Designing a nanobody against RNA polymerase sigma-54 factor RpoN

The target, RpoN from Bacillales: MDDFHCVEAALAGDDGALKTLHDRYVDHIFQYAYMSANNYHDAEEITQDVFLKMARALHTFRGDSSFKTWLFKISRHCVIDYYKKK

The starting nanobody, numbered sequentially along the chain: QVQLVESGGGSVQAGGSLRLSCAASGVTGSILEMGWFRQAPGKQREFVAAIQVDDGSPYYADSVKGRFTITRDNAKNTMYLQMDSLKPEDTAVYYCNALIDEPDNPWAPYWGQGTQVTVSS

Modelled complex:
């Protein structure tokens, strides 16, 4: 199931589809967060925050870009917020 | 093979200016973000500035806002950091960084070798 169809299923209440999106991207998001924070615990916090924001904002994904691109923008905002607090 | 090459480092007196360059070569994916980190001896590497490739949006650490300017030349895959009003606390090795979206490795981080910046009082 591609990302777009996973989003549609997740919005329809399929928690398995939401978990699929998480599992597909979690390692890549952690890699980005770790590059930025250079600290395992902070990178885990950033990664968790990304997926919390993803779940809350999922209804705003329109398919104008790939889901990967949309999720990267959320990840970027979380990393920038981390830099502001340091 | 992706390579990032920094240049433009050197020694200046406090209040002086330097311009760093970072050239990316061997890129087969899409560059998402380019940026600068720095590391002073005995300290952790810290964020300096980044620029988003899609819309050109810059972002700066609070310690360098108003003094440093990041820009990018899309035609050359080259990023610049103009450093003005330099202070001794800006002394560090500056590392260029790129985040590249590759088919088999999305959001892959790449690093340059670093360039020394030394600011004397």

All structures and outcomes below are model predictions, and none has been tested experimentally.

Trial 1 makes N97P+N105D+P106V in the binder's CDR3. Asn97 packs on the target's Met35, Pro106 rests on its His28, and Asn105 only grazes that histidine. Computed binding goes up, and the variant becomes the parent. Pro97 keeps the Met35 contact, Asp105 hydrogen-bonds to His28, and Val106 packs on the target's Tyr25, His28 and Lys68. Both Asp105 and Val106 form backbone hydrogen bonds with Lys68. The loop seems better seated, though no single mutation can be credited.

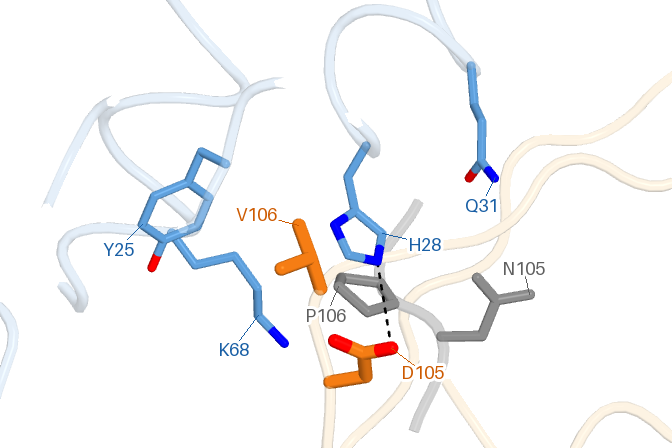
P106V and N105D beside the target's Tyr25, His28, Gln31 and Lys68, with old side chains gray, new ones orange and target residues blue. Only one of the repeated predictions is pictured each time, with dashes for its possible hydrogen bonds; the description keeps to bonds found in a majority of the models.

Trial 2, P97Y, replaces the proline lying against the target's Met35. The predicted effect is strongly negative. Tyrosine still packs on Met35, but binder Asp105 loses its bond to His28 and Val106 its bond to Lys68. A bulky ring at the base of CDR3 may displace the rest of the loop.

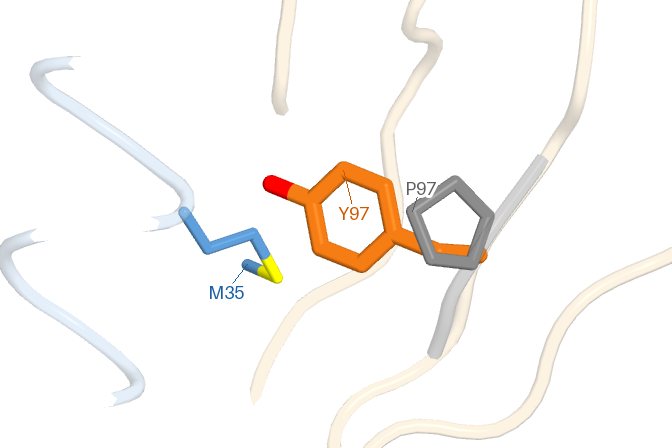
P97Y near the target's Met35, with the old binder laid onto the new pose.

Trial 3 is D54K+L99I+D101G. In CDR2, Asp54 brushes the target's Arg76; in CDR3, Leu99 packs on the target's Tyr32 and Phe72, and Asp101 forms a salt bridge with its Lys68. The variant badly underperforms in silico. It has no reliable pose, so contacts cannot explain the result, although removing two acids and adding a lysine plausibly clashes with these basic target residues.

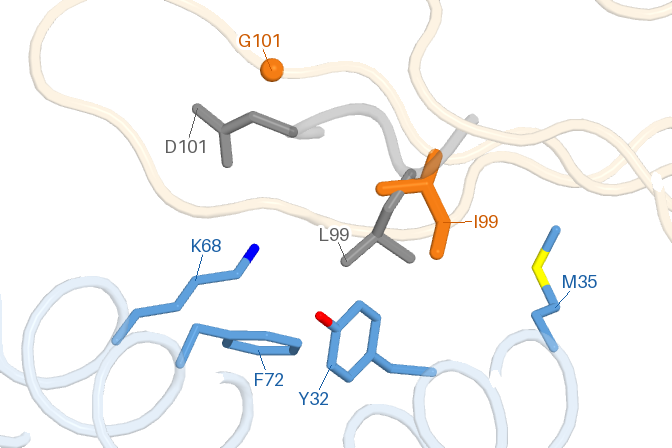
L99I and D101G with the target's Tyr32, Met35, Lys68 and Phe72.

Trial 4, D54F+L99Y+V106T, changes the same aspartate and leucine, along with the valine on the target's Tyr25, His28 and Lys68. Computed binding falls sharply. Tyr99 keeps the aromatic packing and hydrogen-bonds to the target's His28 backbone, but Phe54 finds no steady partner and Thr106 hardly reaches His28. Binder Gln52 also loses its hydrogen bond to Arg76. The new bond apparently cannot repay these losses.

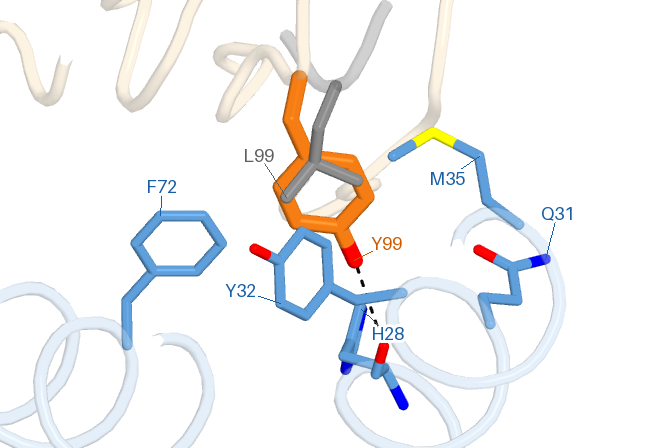
L99Y among the target's His28, Gln31, Tyr32, Met35 and Phe72.

Trial 5 makes L99D+I100V+V106P. Leu99 and Val106 both pack on target rings, while Ile100 has no steady contact. The combination is predicted to be very harmful. The model cannot place this binder with confidence. One suspect is Asp99, since burying a charge against the target's Tyr32 and Phe72 would be costly.

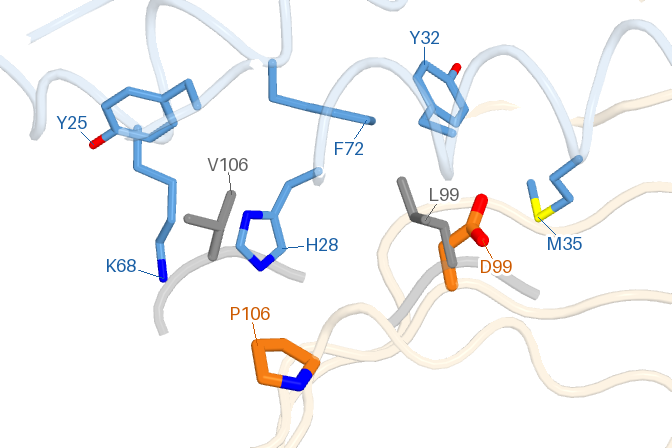
L99D and V106P laid onto the parent's pose, with the target's Tyr25, His28, Tyr32, Met35, Lys68 and Phe72.

Trial 6, Q52W, replaces a CDR2 glutamine that packs on and hydrogen-bonds to the target's Arg76. The predicted effect is large and negative. Tryptophan lies on the target's Thr69, Phe72 and Lys73 instead, and CDR3 loses bonds to His28 and Lys68. The large ring probably finds room only at the expense of the fit elsewhere.

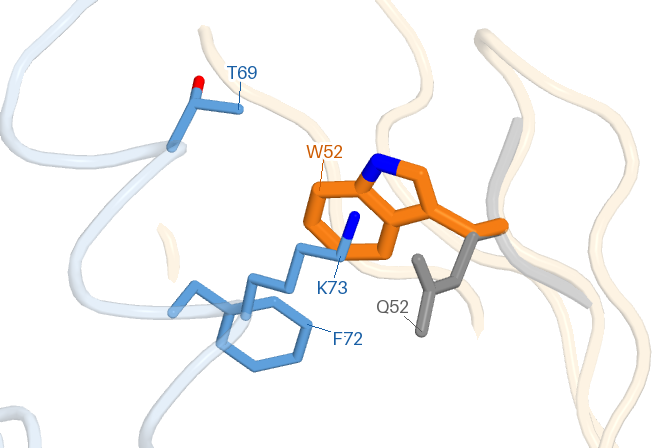
Q52W by the target's Thr69, Phe72 and Lys73, with the old binder laid onto the new pose.

Trial 7 is E33I in CDR1, where the glutamate hydrogen-bonds to and packs on the target's Tyr32. The variant far outperforms the parent in silico and takes its place. Ile33 packs on the target's Tyr32, Met35 and Ser36, and the pose shifts. In the binder's framework, Phe37 moves onto the target's Tyr34 and Met35, and Phe47 leaves Tyr83 for Met35, while Gln52 gives up its bond to Arg76. Removing a charge likely lets a continuous hydrophobic surface close around the methionine, which seems worth more than the lost hydrogen bonds.

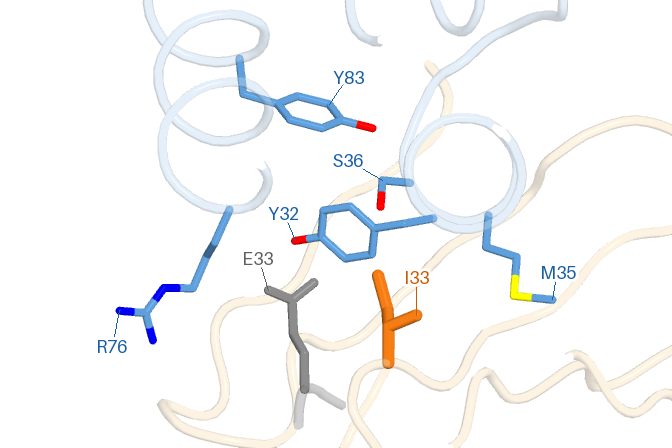
E33I with the target's Tyr32, Met35, Ser36, Arg76 and Tyr83.

Trial 8 applies L32F+L99D+V106P to the new parent. Leu32 in CDR1 touches the target's Phe72, Leu99 now lies on its Tyr32 and Met35, and Val106 on its Tyr25 and His28. Computed binding drops steeply. No trustworthy pose emerges. The pairing of Asp99 and Pro106 recurs from trial 5, so this result says little about Phe32.

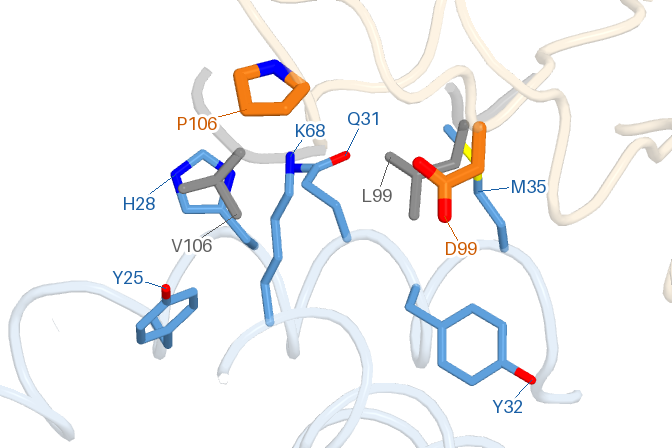
L99D and V106P laid onto the parent's pose, with the target's Tyr25, His28, Gln31, Tyr32, Met35 and Lys68.

Trial 9, L99V+D101G+P109Y, alters that leucine, the aspartate paired with the target's Lys68, and a CDR3 proline that skims its Gln31 and Met35. This variant underperforms by a wide margin in silico. Its placement is uncertain, leaving the cause open, but valine has less reach than leucine and glycine cannot form the salt bridge.

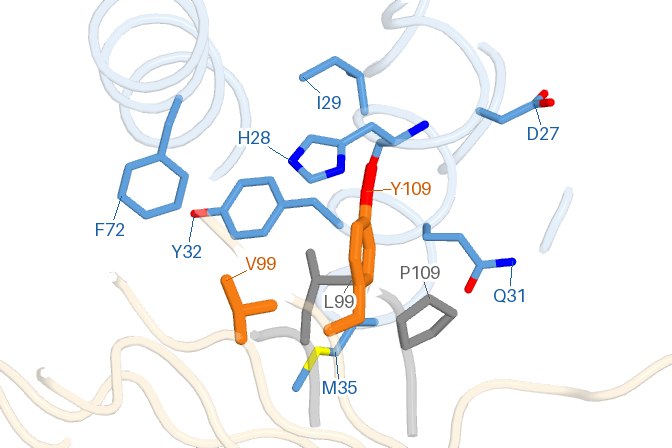
P109Y and L99V near the target's Asp27, His28, Ile29, Gln31, Tyr32, Met35 and Phe72.

Trial 10 is I33L+A50I+P97S. Ile33 sits on the target's Tyr32, Met35 and Ser36, Pro97 packs on Met35, and Ala50 in CDR2 just reaches it. The predicted effect is heavily negative. Leu33 keeps only Tyr32, Ser97 barely meets Met35, and Ile50 grazes the target's Tyr83. Binder Phe37 and Phe47 both lose Met35, so the likely cause is the opening of the cluster around it.

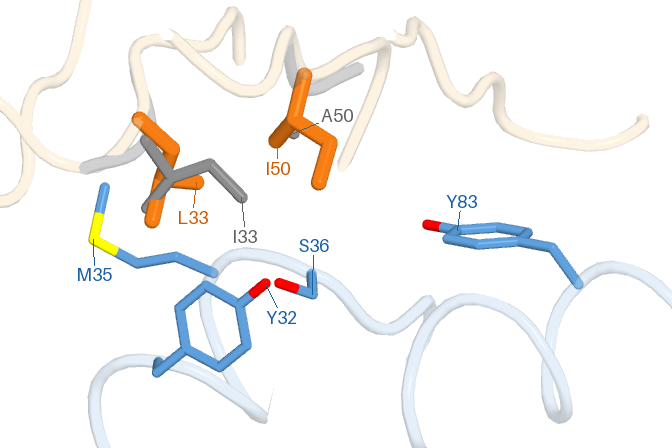
I33L and A50I with the target's Tyr32, Met35, Ser36 and Tyr83.

Trial 11 makes E102Q+V106I+P109I in CDR3. Glu102 has a backbone hydrogen bond with the target's Lys68, Val106 packs on its Tyr25 and His28, and Pro109 lightly touches its Gln31 and Met35. The set is predicted to be helpful and is carried forward. Gln102 keeps the backbone bond, Ile106 extends to the target's Arg24, and Ile109 packs properly on Gln31 and Met35. Binder Asp55 also gains a salt bridge with Arg76. The larger aliphatic side chains probably cover more of the target helix, though their contributions are not separated.

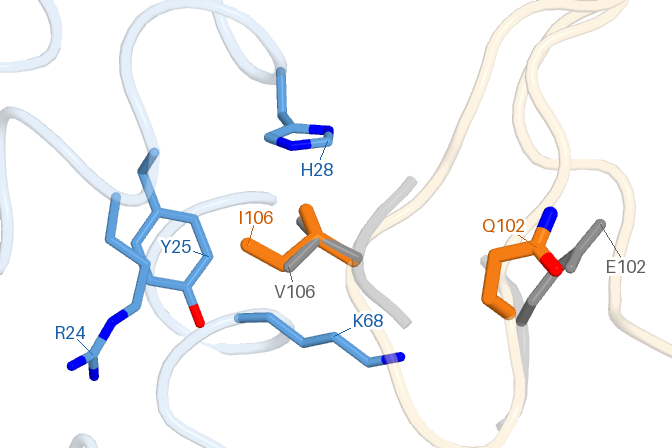
V106I and E102Q beside the target's Arg24, Tyr25, His28 and Lys68.

Trial 12, D55N+D101N+D105Q, turns three acids into amides. Asp55 pairs with the target's Arg76 and Asp101 with its Lys68, to which Asp105 makes a backbone hydrogen bond. Computed binding goes down greatly. Asn55 scarcely touches Arg76, Asn101 offers only a hydrogen bond, and although Gln105 keeps its backbone bond, Gln102 loses its own. Because sizes change little, the lost negative charge is the likely explanation.

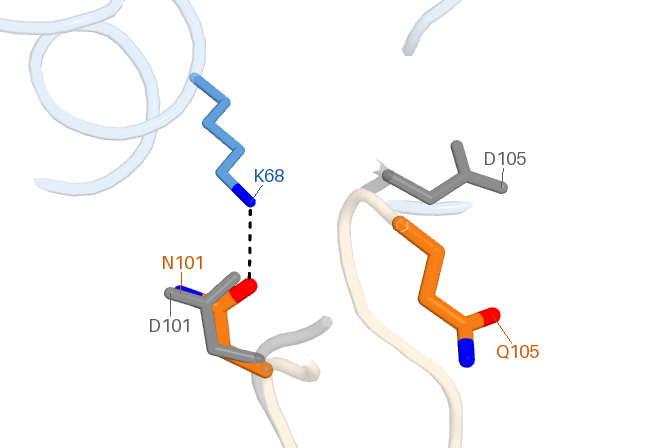
D101N and D105Q around the target's Lys68.

Trial 13 is I33L+D101L+D105E. Ile33 packs on the target's Tyr32 and Met35, and both aspartates engage its Lys68. In silico, the variant falls far below the parent. Leu33 and Glu105 preserve their predecessors' contacts, but Leu101 merely packs on Lys68. Binder Gln102 again loses its bond, and Trp111 leaves the target's Tyr34. The missing salt bridge is a plausible cause, shared with trial 12.

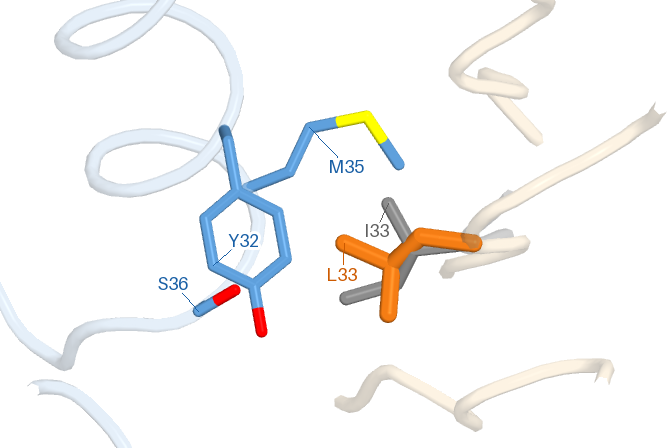
I33L against the target's Tyr32, Met35 and Ser36.

Trial 14, I33E+I106P+I109P, restores starting residues in place of isoleucines that cover the target's Tyr32 and Met35, its Arg24, Tyr25 and His28, and its Gln31 and Met35, respectively. The change is predicted to be severely harmful. Glu33 hydrogen-bonds to Tyr32 again, Pro106 touches only His28, and Pro109 keeps the isoleucine's partners. The pose shifts, taking binder Phe37 and Phe47 off Met35. This mirrors trial 7 and suggests that position 33 steers the docking.

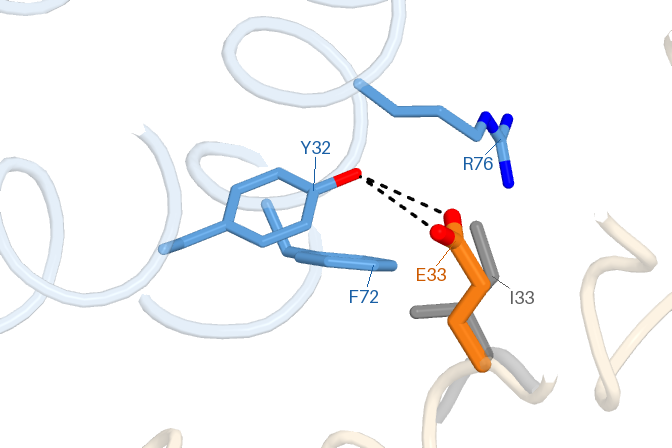
I33E with the target's Tyr32, Phe72 and Arg76, the old binder laid onto the new pose.

Trial 15 makes I33V+A50P+Y59V. Ile33 packs on the target's Tyr32 and Met35, Ala50 brushes Met35, and Tyr59 in CDR2 lies on the target's Val79 and Tyr83. The predicted effect is negative. Val33 keeps both partners and Pro50 makes only glancing contacts, while Val59 loses Val79. Binder Phe47 leaves Met35, and Asp62 loses its links to the target's Asn38 and Lys86. Despite new hydrogen bonds elsewhere, this edge of the interface seems to loosen.

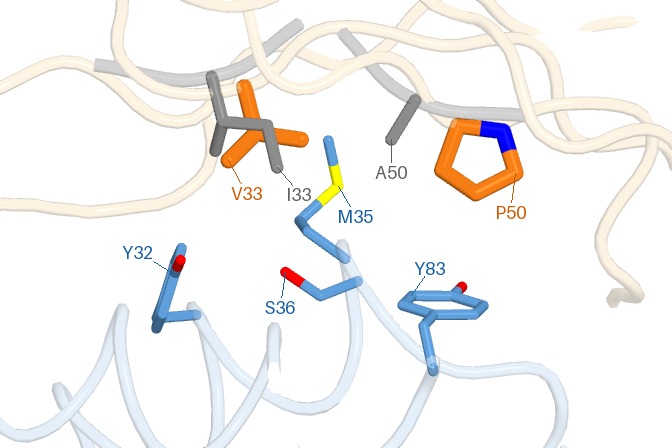
I33V and A50P near the target's Tyr32, Met35, Ser36 and Tyr83.

Trial 16, I33A+Y59L+Q102Y, changes the same isoleucine and tyrosine, plus the glutamine bonded to the target's Lys68. There is a large fall in computed binding. With no dependable pose the cause is unresolved, though alanine may be too small to fill the space beside the target's Tyr32 and Met35.

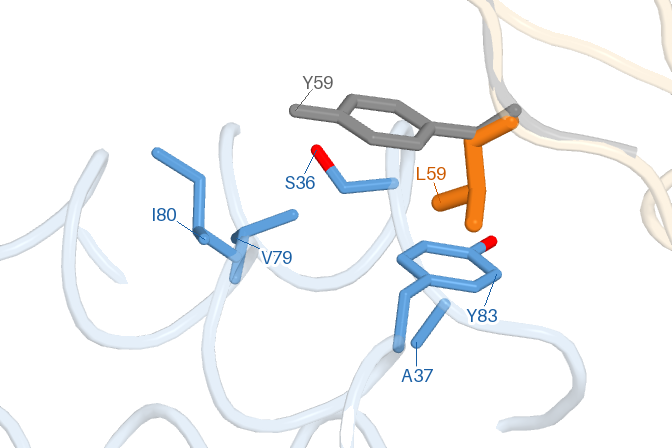
Y59L laid onto the parent's pose, with the target's Ser36, Ala37, Val79, Ile80 and Tyr83.

Trial 17 is W107Q. This CDR3 tryptophan packs on the target's His28, Ile29, Lys68 and Phe72 and hydrogen-bonds to the His28 backbone. The mutation is predicted to be very harmful. It alone leaves the binder without a convincing pose, which suggests that the indole is an anchor. Glutamine can donate a hydrogen bond but lacks the broad, flat surface.

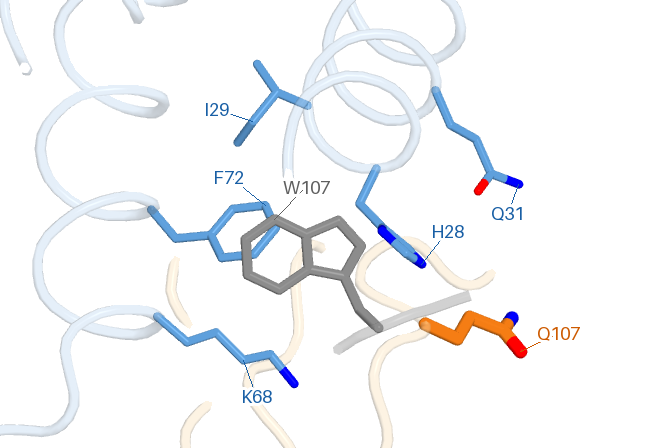
W107Q among the target's His28, Ile29, Gln31, Lys68 and Phe72.

The best design is the one from trial 11, which carries E33I+N97P+E102Q+N105D+P106I+P109I relative to the start. It far outperforms the start in silico, and its interface is predicted with confidence.

Its sequence: QVQLVESGGGSVQAGGSLRLSCAASGVTGSILIMGWFRQAPGKQREFVAAIQVDDGSPYYADSVKGRFTITRDNAKNTMYLQMDSLKPEDTAVYYCPALIDQPDDIWAIYWGQGTQVTVSS

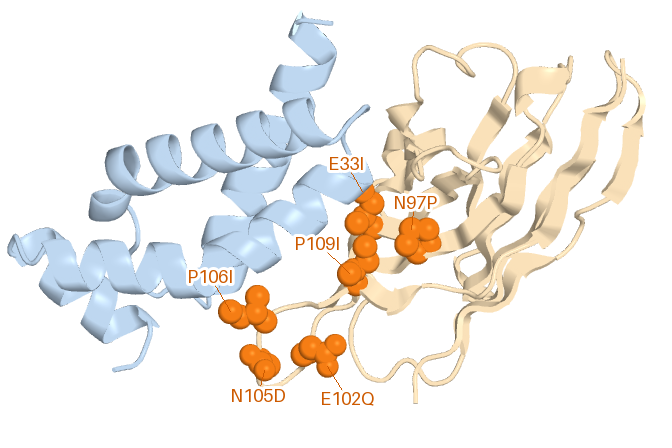
The final complex, with the target pale blue, the binder pale orange and side chains that differ from the start as orange spheres.

The predictions favor a hydrophobic center around the target's Tyr32, Tyr34 and Met35, supplied by binder Ile33, Pro97, Leu99 and Ile109 with framework Phe37, Phe47 and Trp111. They also favor tryptophan at binder position 107, between the target's His28 and Phe72. Single mutations support Ile33 and Trp107 most directly. Evidence from combined mutations points to an aliphatic side chain at 106 over the target's Tyr25 and His28, and to tyrosine at 59 against its Val79 and Tyr83.

Around this center, the predictions favor acids facing the target's basic residues: Asp101 at Lys68, Asp54 and Asp55 at Arg76, and Asp62 at Lys86. They argue against a charge at binder position 33 and probably 99, bulky aromatics at 52 or 97, neutralizing the acids together, and any change that draws the framework phenylalanines away from the target's Met35.